The target is a bacterial DUF86 domain-containing protein.

Target sequence: MIVLERLQRLETTVRELQRFAQTYSLADVRQNTHLEWALRYGFLEAIQMVIDISCQIVSRHNLGIPSTYAECIDLLHCAGYVDHHLANTLCGIVGLRNILVPEYVSVDLEQLYELLHRISDFQQFAEQIKNQG

Starting nanobody, numbered sequentially rather than by an antibody scheme: EVQLVESGGGLVQPGGSLTLSCAASGFTISDNDMAWYRQAPGKKRELVAGVFLGWLISYMDSVKGRFTISRDNAKNSVYLQMNSLRAEDTAVYYCAARRSYPPGYDYWGQGTLVTVSS

A model of the two together, with the target as the first chain:
């Protein structure tokens, strides 16, 4: 099942980002381009899984017609899959694809590293989706 | 009722400076992602600089170190300080806002022209 498989990938990515936070400091990331790339890709993967899961559920259950990726999350909230606090947080985070995907845009490494404090939001998303069924 | 009004564009020589301003009305800038985009003739609109999630600042690579985005919440305004301007910076610059939640329309100003020419 595509949603379950995507949830497993999300949970794996969350664990890897948590391990990254425990293993590497900001100073390490500044000194090693490979660590910077791993951090960016880890967040992009997590964001993409949230989008894919959300939009797949919206489509499968006919919850509405989203015009943006963030609207998939809002429709999940309106249908009771995720709570308001999580929907608010994740809609903002989904917007980060706009600055993490284009290669011509730089994100401050300190600020990117700070996003590791938001890993629990992705974990809560996976848990709330699983609790619905 | 939401409006974004850009100002400060004009003609400037290479190496010069301009400050673009974006006055917002109908919403509070601190509750939104705020960004400057630009579009040169025949090119795609591209992100120049932005403030996301209330604190995350990003710049396109070619302007990093030359341009600075800032906010004045009391004046409900966003600024783009452009220094060391180059011919390739010539474009119409747009102020944009995006509500993080609930998701809604991107809001765009009408744009202000910046021309960098000898």
């Amino acid at each position: 099942m595509i949603v379950l498989e995507r949830l497993q990938r999300l949970e794996t990515t969350v664990r890897e980002l948590q391990r990254f936070a425990q293993t590497y400091s900001l100073a390490d990331v500044r000194q090693n381009t490979h660590l910077e790339w791993a951090l960016r890709y880890g967040f992009l993967e997590a964001i993409q899984m949230v989008i894919d899961i959300s939009c797949q559920i919206v489509s499968r259950h006919n919850l509405g017609i989203p015009s943006t990726y963030a609207e998939c999350i809002d429709l999940l909230h309106c249908a009771g899959y995720v709570d308001h606090h999580l929907a608010n947080t994740l809609c903002g985070i989904v917007g980060l694809r706009n600055i993490l995907v284009p290669e011509y845009v730089s994100v401050d490494l300190e600020q990117l590293y700070e996003l590791l404090h938001r890993i629990s939001d992705f974990q809560q998303f996976a848990e709330q989706i699983k609790n619905q069924g | 009722e939401v409006q974004l009004v850009e100002s400060g564009g004009g003609l400037v020589q290479p190496g010069g400076s301009l400050t673009l301003s974006c006055a917002a009305s109908g919403f509070t800038i601190s509750d939104n992602d705020m960004a400057w985009y630009r579009q040169a003739p025949g090119k795609k609109r591209e992100l120049v600089a932005g403030v996301f999630l209330g604190w995350l600042i990003s710049y396109m690579d070619s302007v990093k170190g030359r341009f600075t985005i800032s906010r004045d919440n009391a004046k409900n305004s966003v600024y783009l300080q452009m220094n060391s301007l180059r011919a390739e910076d010539t474009a119409v610059y747009y102020c944009a806002a995006r509500r993080s939640y609930p998701p809604g329309y991107d809001y765009w100003g009408q744009g202000t022209l910046v021309t960098v020419s000898s």

All structures and substitution effects described here are computed predictions, not measurements.

Problem 1. How does W55I+S58Y, in the binder's CDR2, alter recognition of the target?

Solution. Predicted recognition worsens. Position 55 loses an aromatic side chain and position 58 gains one, but neither design is placed reliably on the target, so contacts cannot explain the result. The start remains the running best.

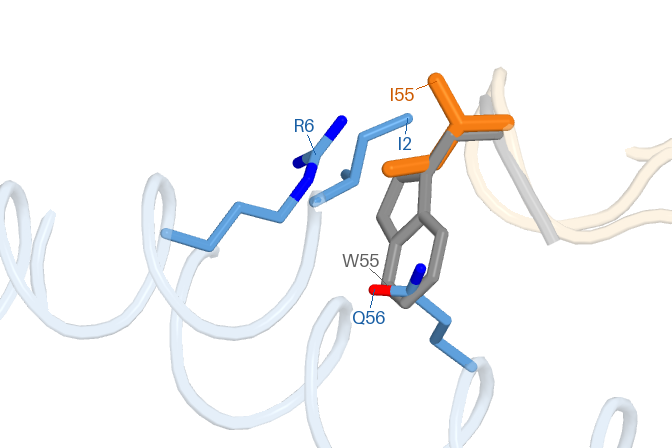
W55I near target I2, R6 and Q56, with the old binder laid onto the new pose, the old side chain gray, the new one orange and target residues blue. Throughout, dashed lines are the polar contacts of just the one model drawn; the text follows the consensus of the predictions, so the two can differ.

Problem 2. Is F52Y+Y101S a gain-of-affinity pair?

Solution. No, it reduces predicted affinity. CDR2 gains a hydroxyl and CDR3 loses a ring. The binding geometry is still uncertain, and the two effects cannot be separated. Neither substitution is kept.

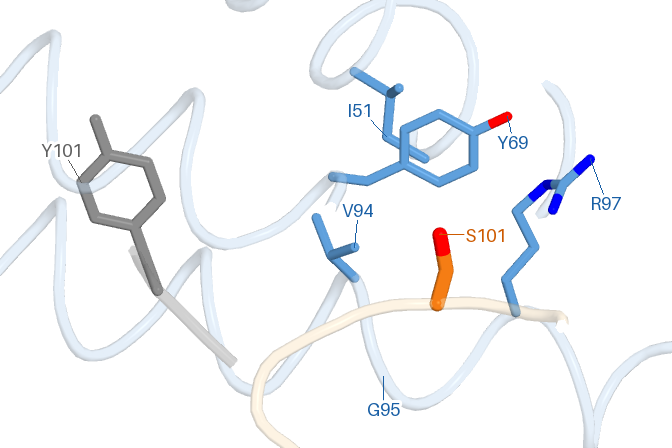
Y101S near target Y69, V94 and R97, with the two binders superposed.

Problem 3. In which direction does S100Q+Y101N push binding?

Solution. Downward, in the prediction. Two polar amides replace a serine and a tyrosine in CDR3, with no dependable structure to show what they touch. The start stays in place.

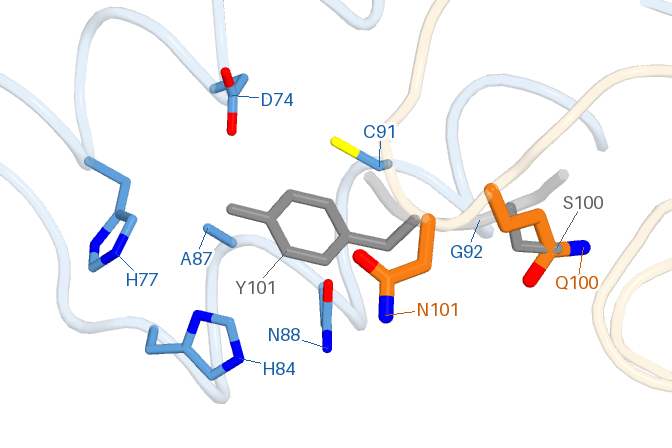
S100Q+Y101N near target D74, H84, N88 and C91.

Problem 4. How does S58N alter the way the binder recognises the target?

Solution. Modelled recognition worsens, so serine stays. This round isolates CDR2 position 58, where the somewhat larger amide is disfavored, although the placement is too uncertain to say why.

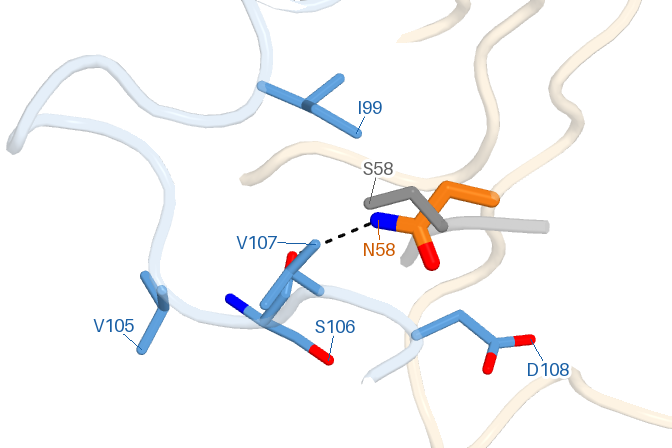
S58N near target I99, V105 and V107.

Problem 5. Does F52Y+I57Q bring a gain in affinity?

Solution. Yes, predicted affinity improves greatly, and this becomes the running best. The binder now has a well-defined position: in CDR2, Y52 rests against target L96 and I99, and Q57 makes a backbone hydrogen bond to target Q111. An aromatic ring suits those aliphatic side chains, but phenylalanine also offers one, and a backbone bond need not require glutamine. Neither substitution can claim the gain alone.

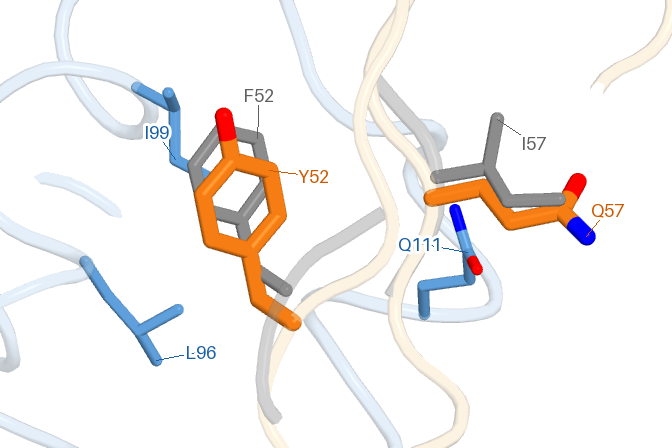
F52Y+I57Q with target L96, I99 and Q111.

Problem 6. In which direction does Q57H+S58F push binding?

Solution. Sharply downward, by prediction. In the running best, binder Q57 bonds to target Q111 and binder S58 sits against target I99. The variant has no reliable placement and is dropped. Phenylalanine may be too bulky at 58, in line with the tyrosine and asparagine results, though histidine could also contribute.

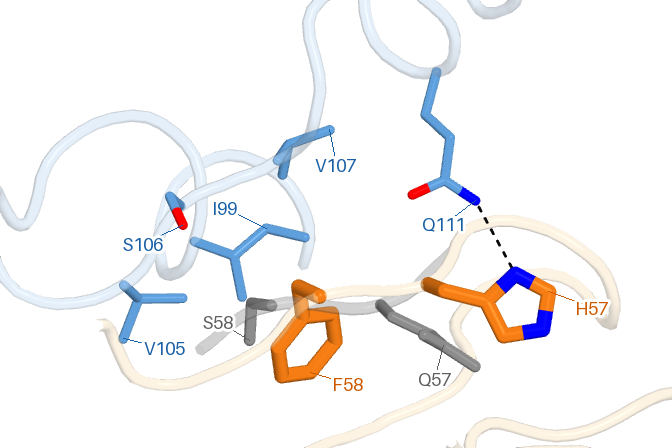
Q57H+S58F near target I99, V107 and Q111.

Problem 7. How does Y105D alter recognition?

Solution. Computed recognition improves, and Y105D joins the running best. This CDR3 position makes no persistent contact with the target as either tyrosine or aspartate, so contacts do not explain the gain. An indirect effect on loop shape or charge is possible.

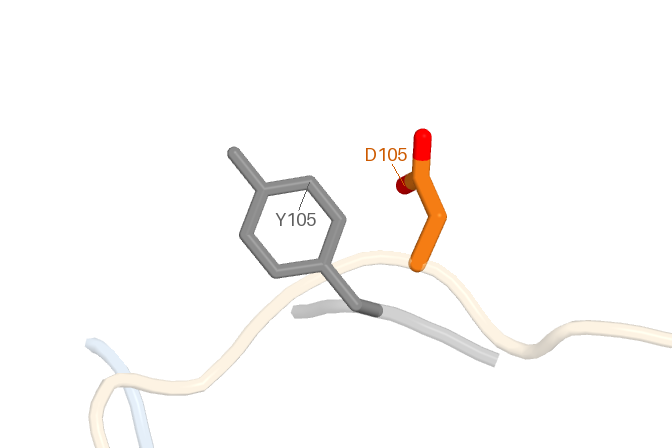
Y105D, with no target residue near enough to draw.

Problem 8. Is Y101M a gain-of-affinity substitution?

Solution. No, predicted affinity falls steeply. In CDR3, Y101 hydrogen-bonds to target D74 and lies against D74, H84, A87, N88 and C91 on the target's helices. Methionine keeps H84, A87 and N88 and reaches target H77, but loses D74 and C91. A new contact between binder L53 and target I93 does not compensate. Tyrosine stays, probably favored because its ring fills the site while presenting a hydroxyl to the carboxylate.

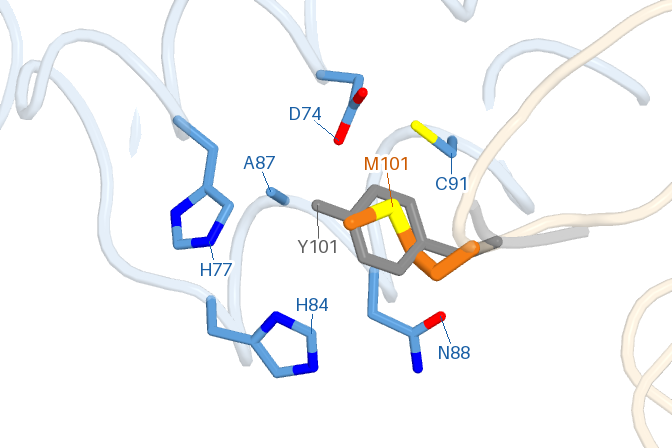
Y101M with target D74, H77, H84, A87, N88 and C91.

Problem 9. In which direction does Q57F+R98L+P103D push binding?

Solution. Far downward in the model, which can no longer place the binder with confidence. Beforehand, binder Q57 bonds to target Q111, while in CDR3, R98 grazes target G95 and P103 lies against target A70, E71 and D74. Aspartate at 103 may be repelled by that acidic patch, but this round does not isolate it. None of the three is kept.

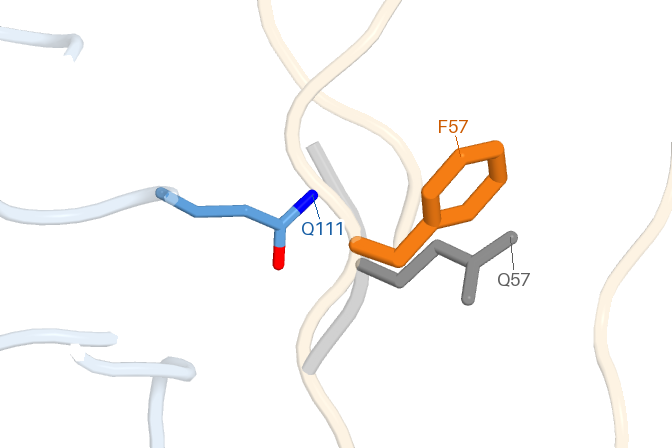
Q57F beside target Q111.

Problem 10. How does S58R+P103V alter recognition?

Solution. Predicted recognition becomes much worse, and the running best stands. Long, charged arginine replaces the small serine next to target I99, and valine replaces the rigid proline against target A70, E71 and D74. Crowding or a looser CDR3 could be responsible, but the variant's geometry is too uncertain to tell.

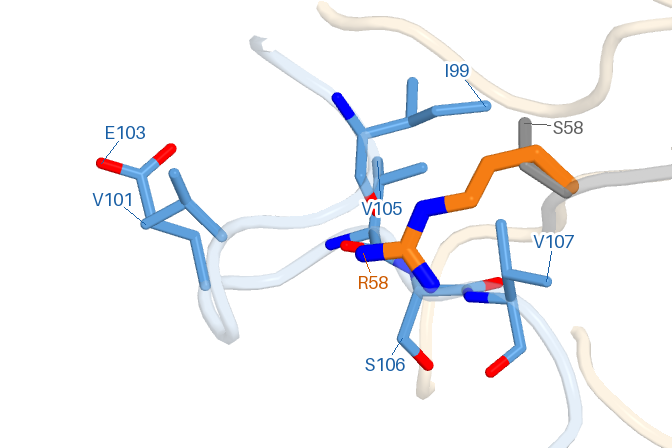
S58R near target I99, E103 and V105, with the two binders superposed.

Problem 11. Is Y52F+L56F+Y59M a gain-of-affinity combination?

Solution. No, computed affinity drops, and these CDR2 substitutions are set aside. Binder F52 still meets target L96 and I99, and binder M59 keeps the main-chain bond with target S106. Binder F56 retains leucine's contacts with target L96, V107 and L115 and adds I99 and Q111. Meanwhile, target V105 exchanges binder L47 for binder D61. Broader hydrophobic contact is therefore no guarantee of improvement. The lost hydroxyls or the extra bulk may matter, but no single cause stands out.

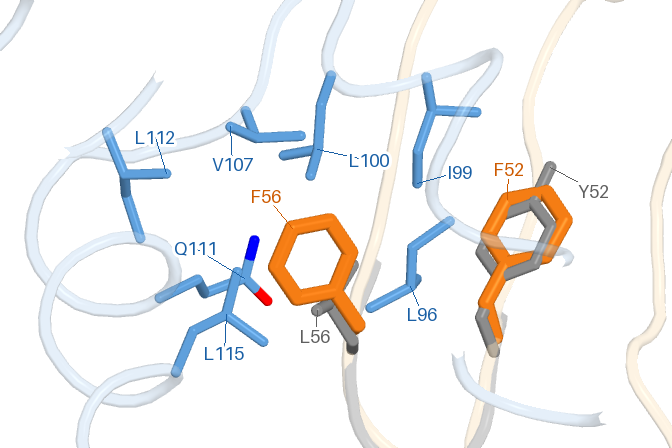
Y52F+L56F with target L96, I99, V107, Q111 and L115.

Problem 12. In which direction does Y52W+S100F+P102H push binding?

Solution. Predicted binding moves strongly downward, and nothing is carried forward. In the running best, Y52 rests on target L96 and I99, binder S100 brushes target C91 and G92, and binder P102 just reaches target D74. All three replacements are larger and may not fit, though the variant gives no trustworthy structure to check.

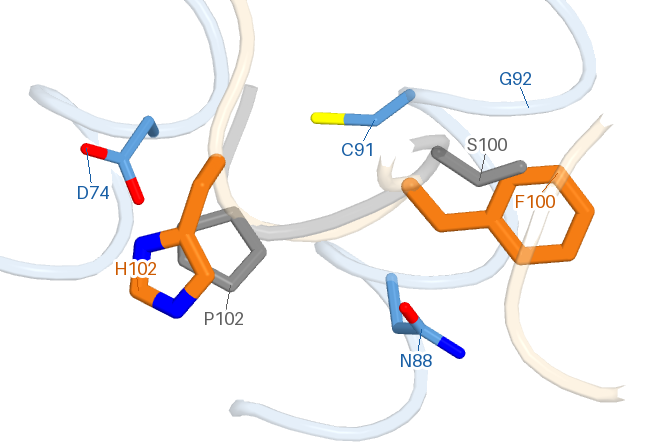
S100F+P102H near target D74, N88, C91 and G92.

Problem 13. How does R98E+S100I+Y101R alter recognition?

Solution. Modelled recognition worsens, leaving the running best unchanged. Binder positions 98 and 100 lose their light contacts. Binder R101 forms a salt bridge with target D74 and a hydrogen bond to target N88 but gives up tyrosine's broad packing, and binder L53 again picks up target I93. As in round 8, the site seems to prefer a ring and a polar group together, although the other substitutions may share the cost.

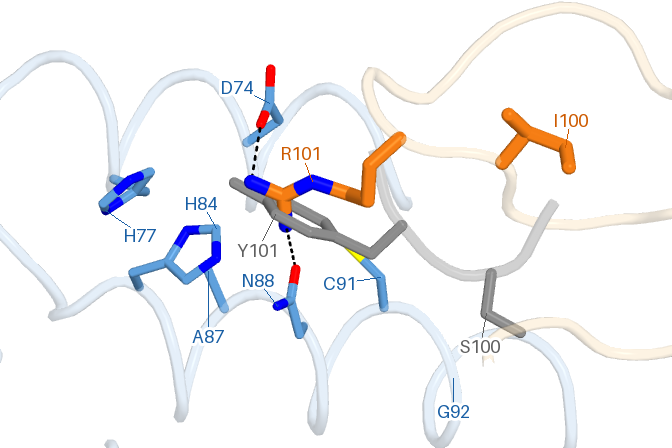
S100I+Y101R with target D74, H84, N88 and C91.

Problem 14. Does I29V+W55D+Q57F bring a gain in affinity?

Solution. No, expected affinity is far lower, and the variant, which has no settled placement, is dropped. In the running best, I29 in CDR1 makes no lasting contact, Q57 bonds to target Q111, and binder W55 covers target Q111, E114 and L115. Aspartate at 55 removes that broad surface and could repel target E114, a plausible cause that is not tested alone.

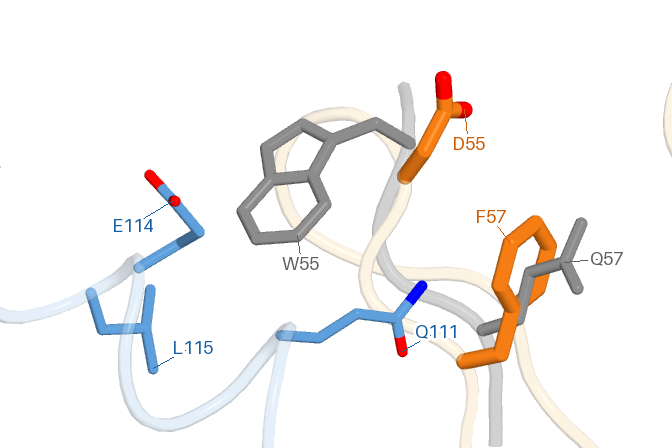
W55D+Q57F near target Q111, E114 and L115.

Problem 15. In which direction does G54R+Q57F+S58A push binding?

Solution. Strongly upward, by prediction, giving a new running best. Binder R54 has no stable target contact, F57 keeps the backbone bond to target Q111, and A58, small and nonpolar, stays against target I99. Elsewhere, binder L47 gains contact with target I99, binder W55 adds a backbone hydrogen bond to target Q111, and binder R98 bonds to the backbone of target C91. Binder L56 loses target L96, and binder K64 loses its salt bridge with target D108.

The gain may come from this wider resettling, and it cannot be assigned to one substitution. Q57F also appears in rounds 9 and 14, a reminder that a losing combination does not rule out each of its members.

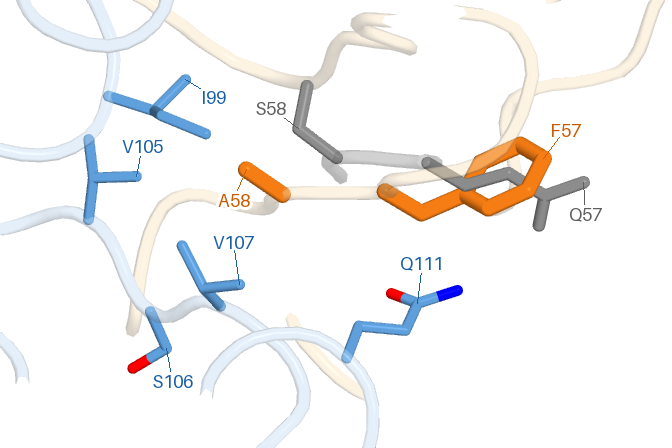
Q57F+S58A with target I99, V105, S106, V107 and Q111.

The best design overall carries F52Y+G54R+I57F+S58A+Y105D and is predicted to bind far better than the start, with a confidently modelled interface.

Its sequence: EVQLVESGGGLVQPGGSLTLSCAASGFTISDNDMAWYRQAPGKKRELVAGVYLRWLFAYMDSVKGRFTISRDNAKNSVYLQMNSLRAEDTAVYYCAARRSYPPGDDYWGQGTLVTVSS

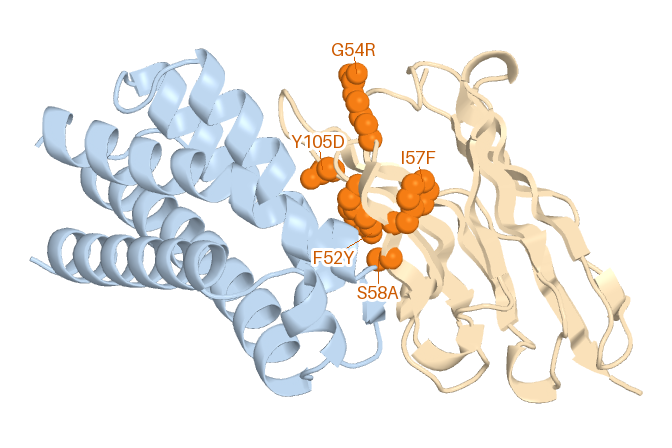
The whole final complex, with the target pale blue, the binder pale orange and side chains that differ from the start as orange spheres.

Against this target, the predictions favor a CDR2 rich in aromatic and aliphatic side chains: binder Y52, L53, W55 and L56 together cover target L96, I99, V107 and L115, with a small residue at binder position 58 beside I99. Position 57 bonds to target Q111 through the backbone as either glutamine or phenylalanine. Binder Y59 and framework D61 pair with the main chain of target S106 and Y104, supported by framework E46, L47 and M60.

In CDR3, the clearest preference is for tyrosine at 101, packed against the helices and bonded to target D74. Binder P103 and R98 add neighboring contacts, and aspartate is favored over tyrosine at 105. The predictions disfavor replacing Y101 or enlarging residue 58. Less certainly, since the evidence comes from combined substitutions, they also argue against acidic residues at binder positions 55 and 103 and extra bulk at 52, 56, 100 and 102.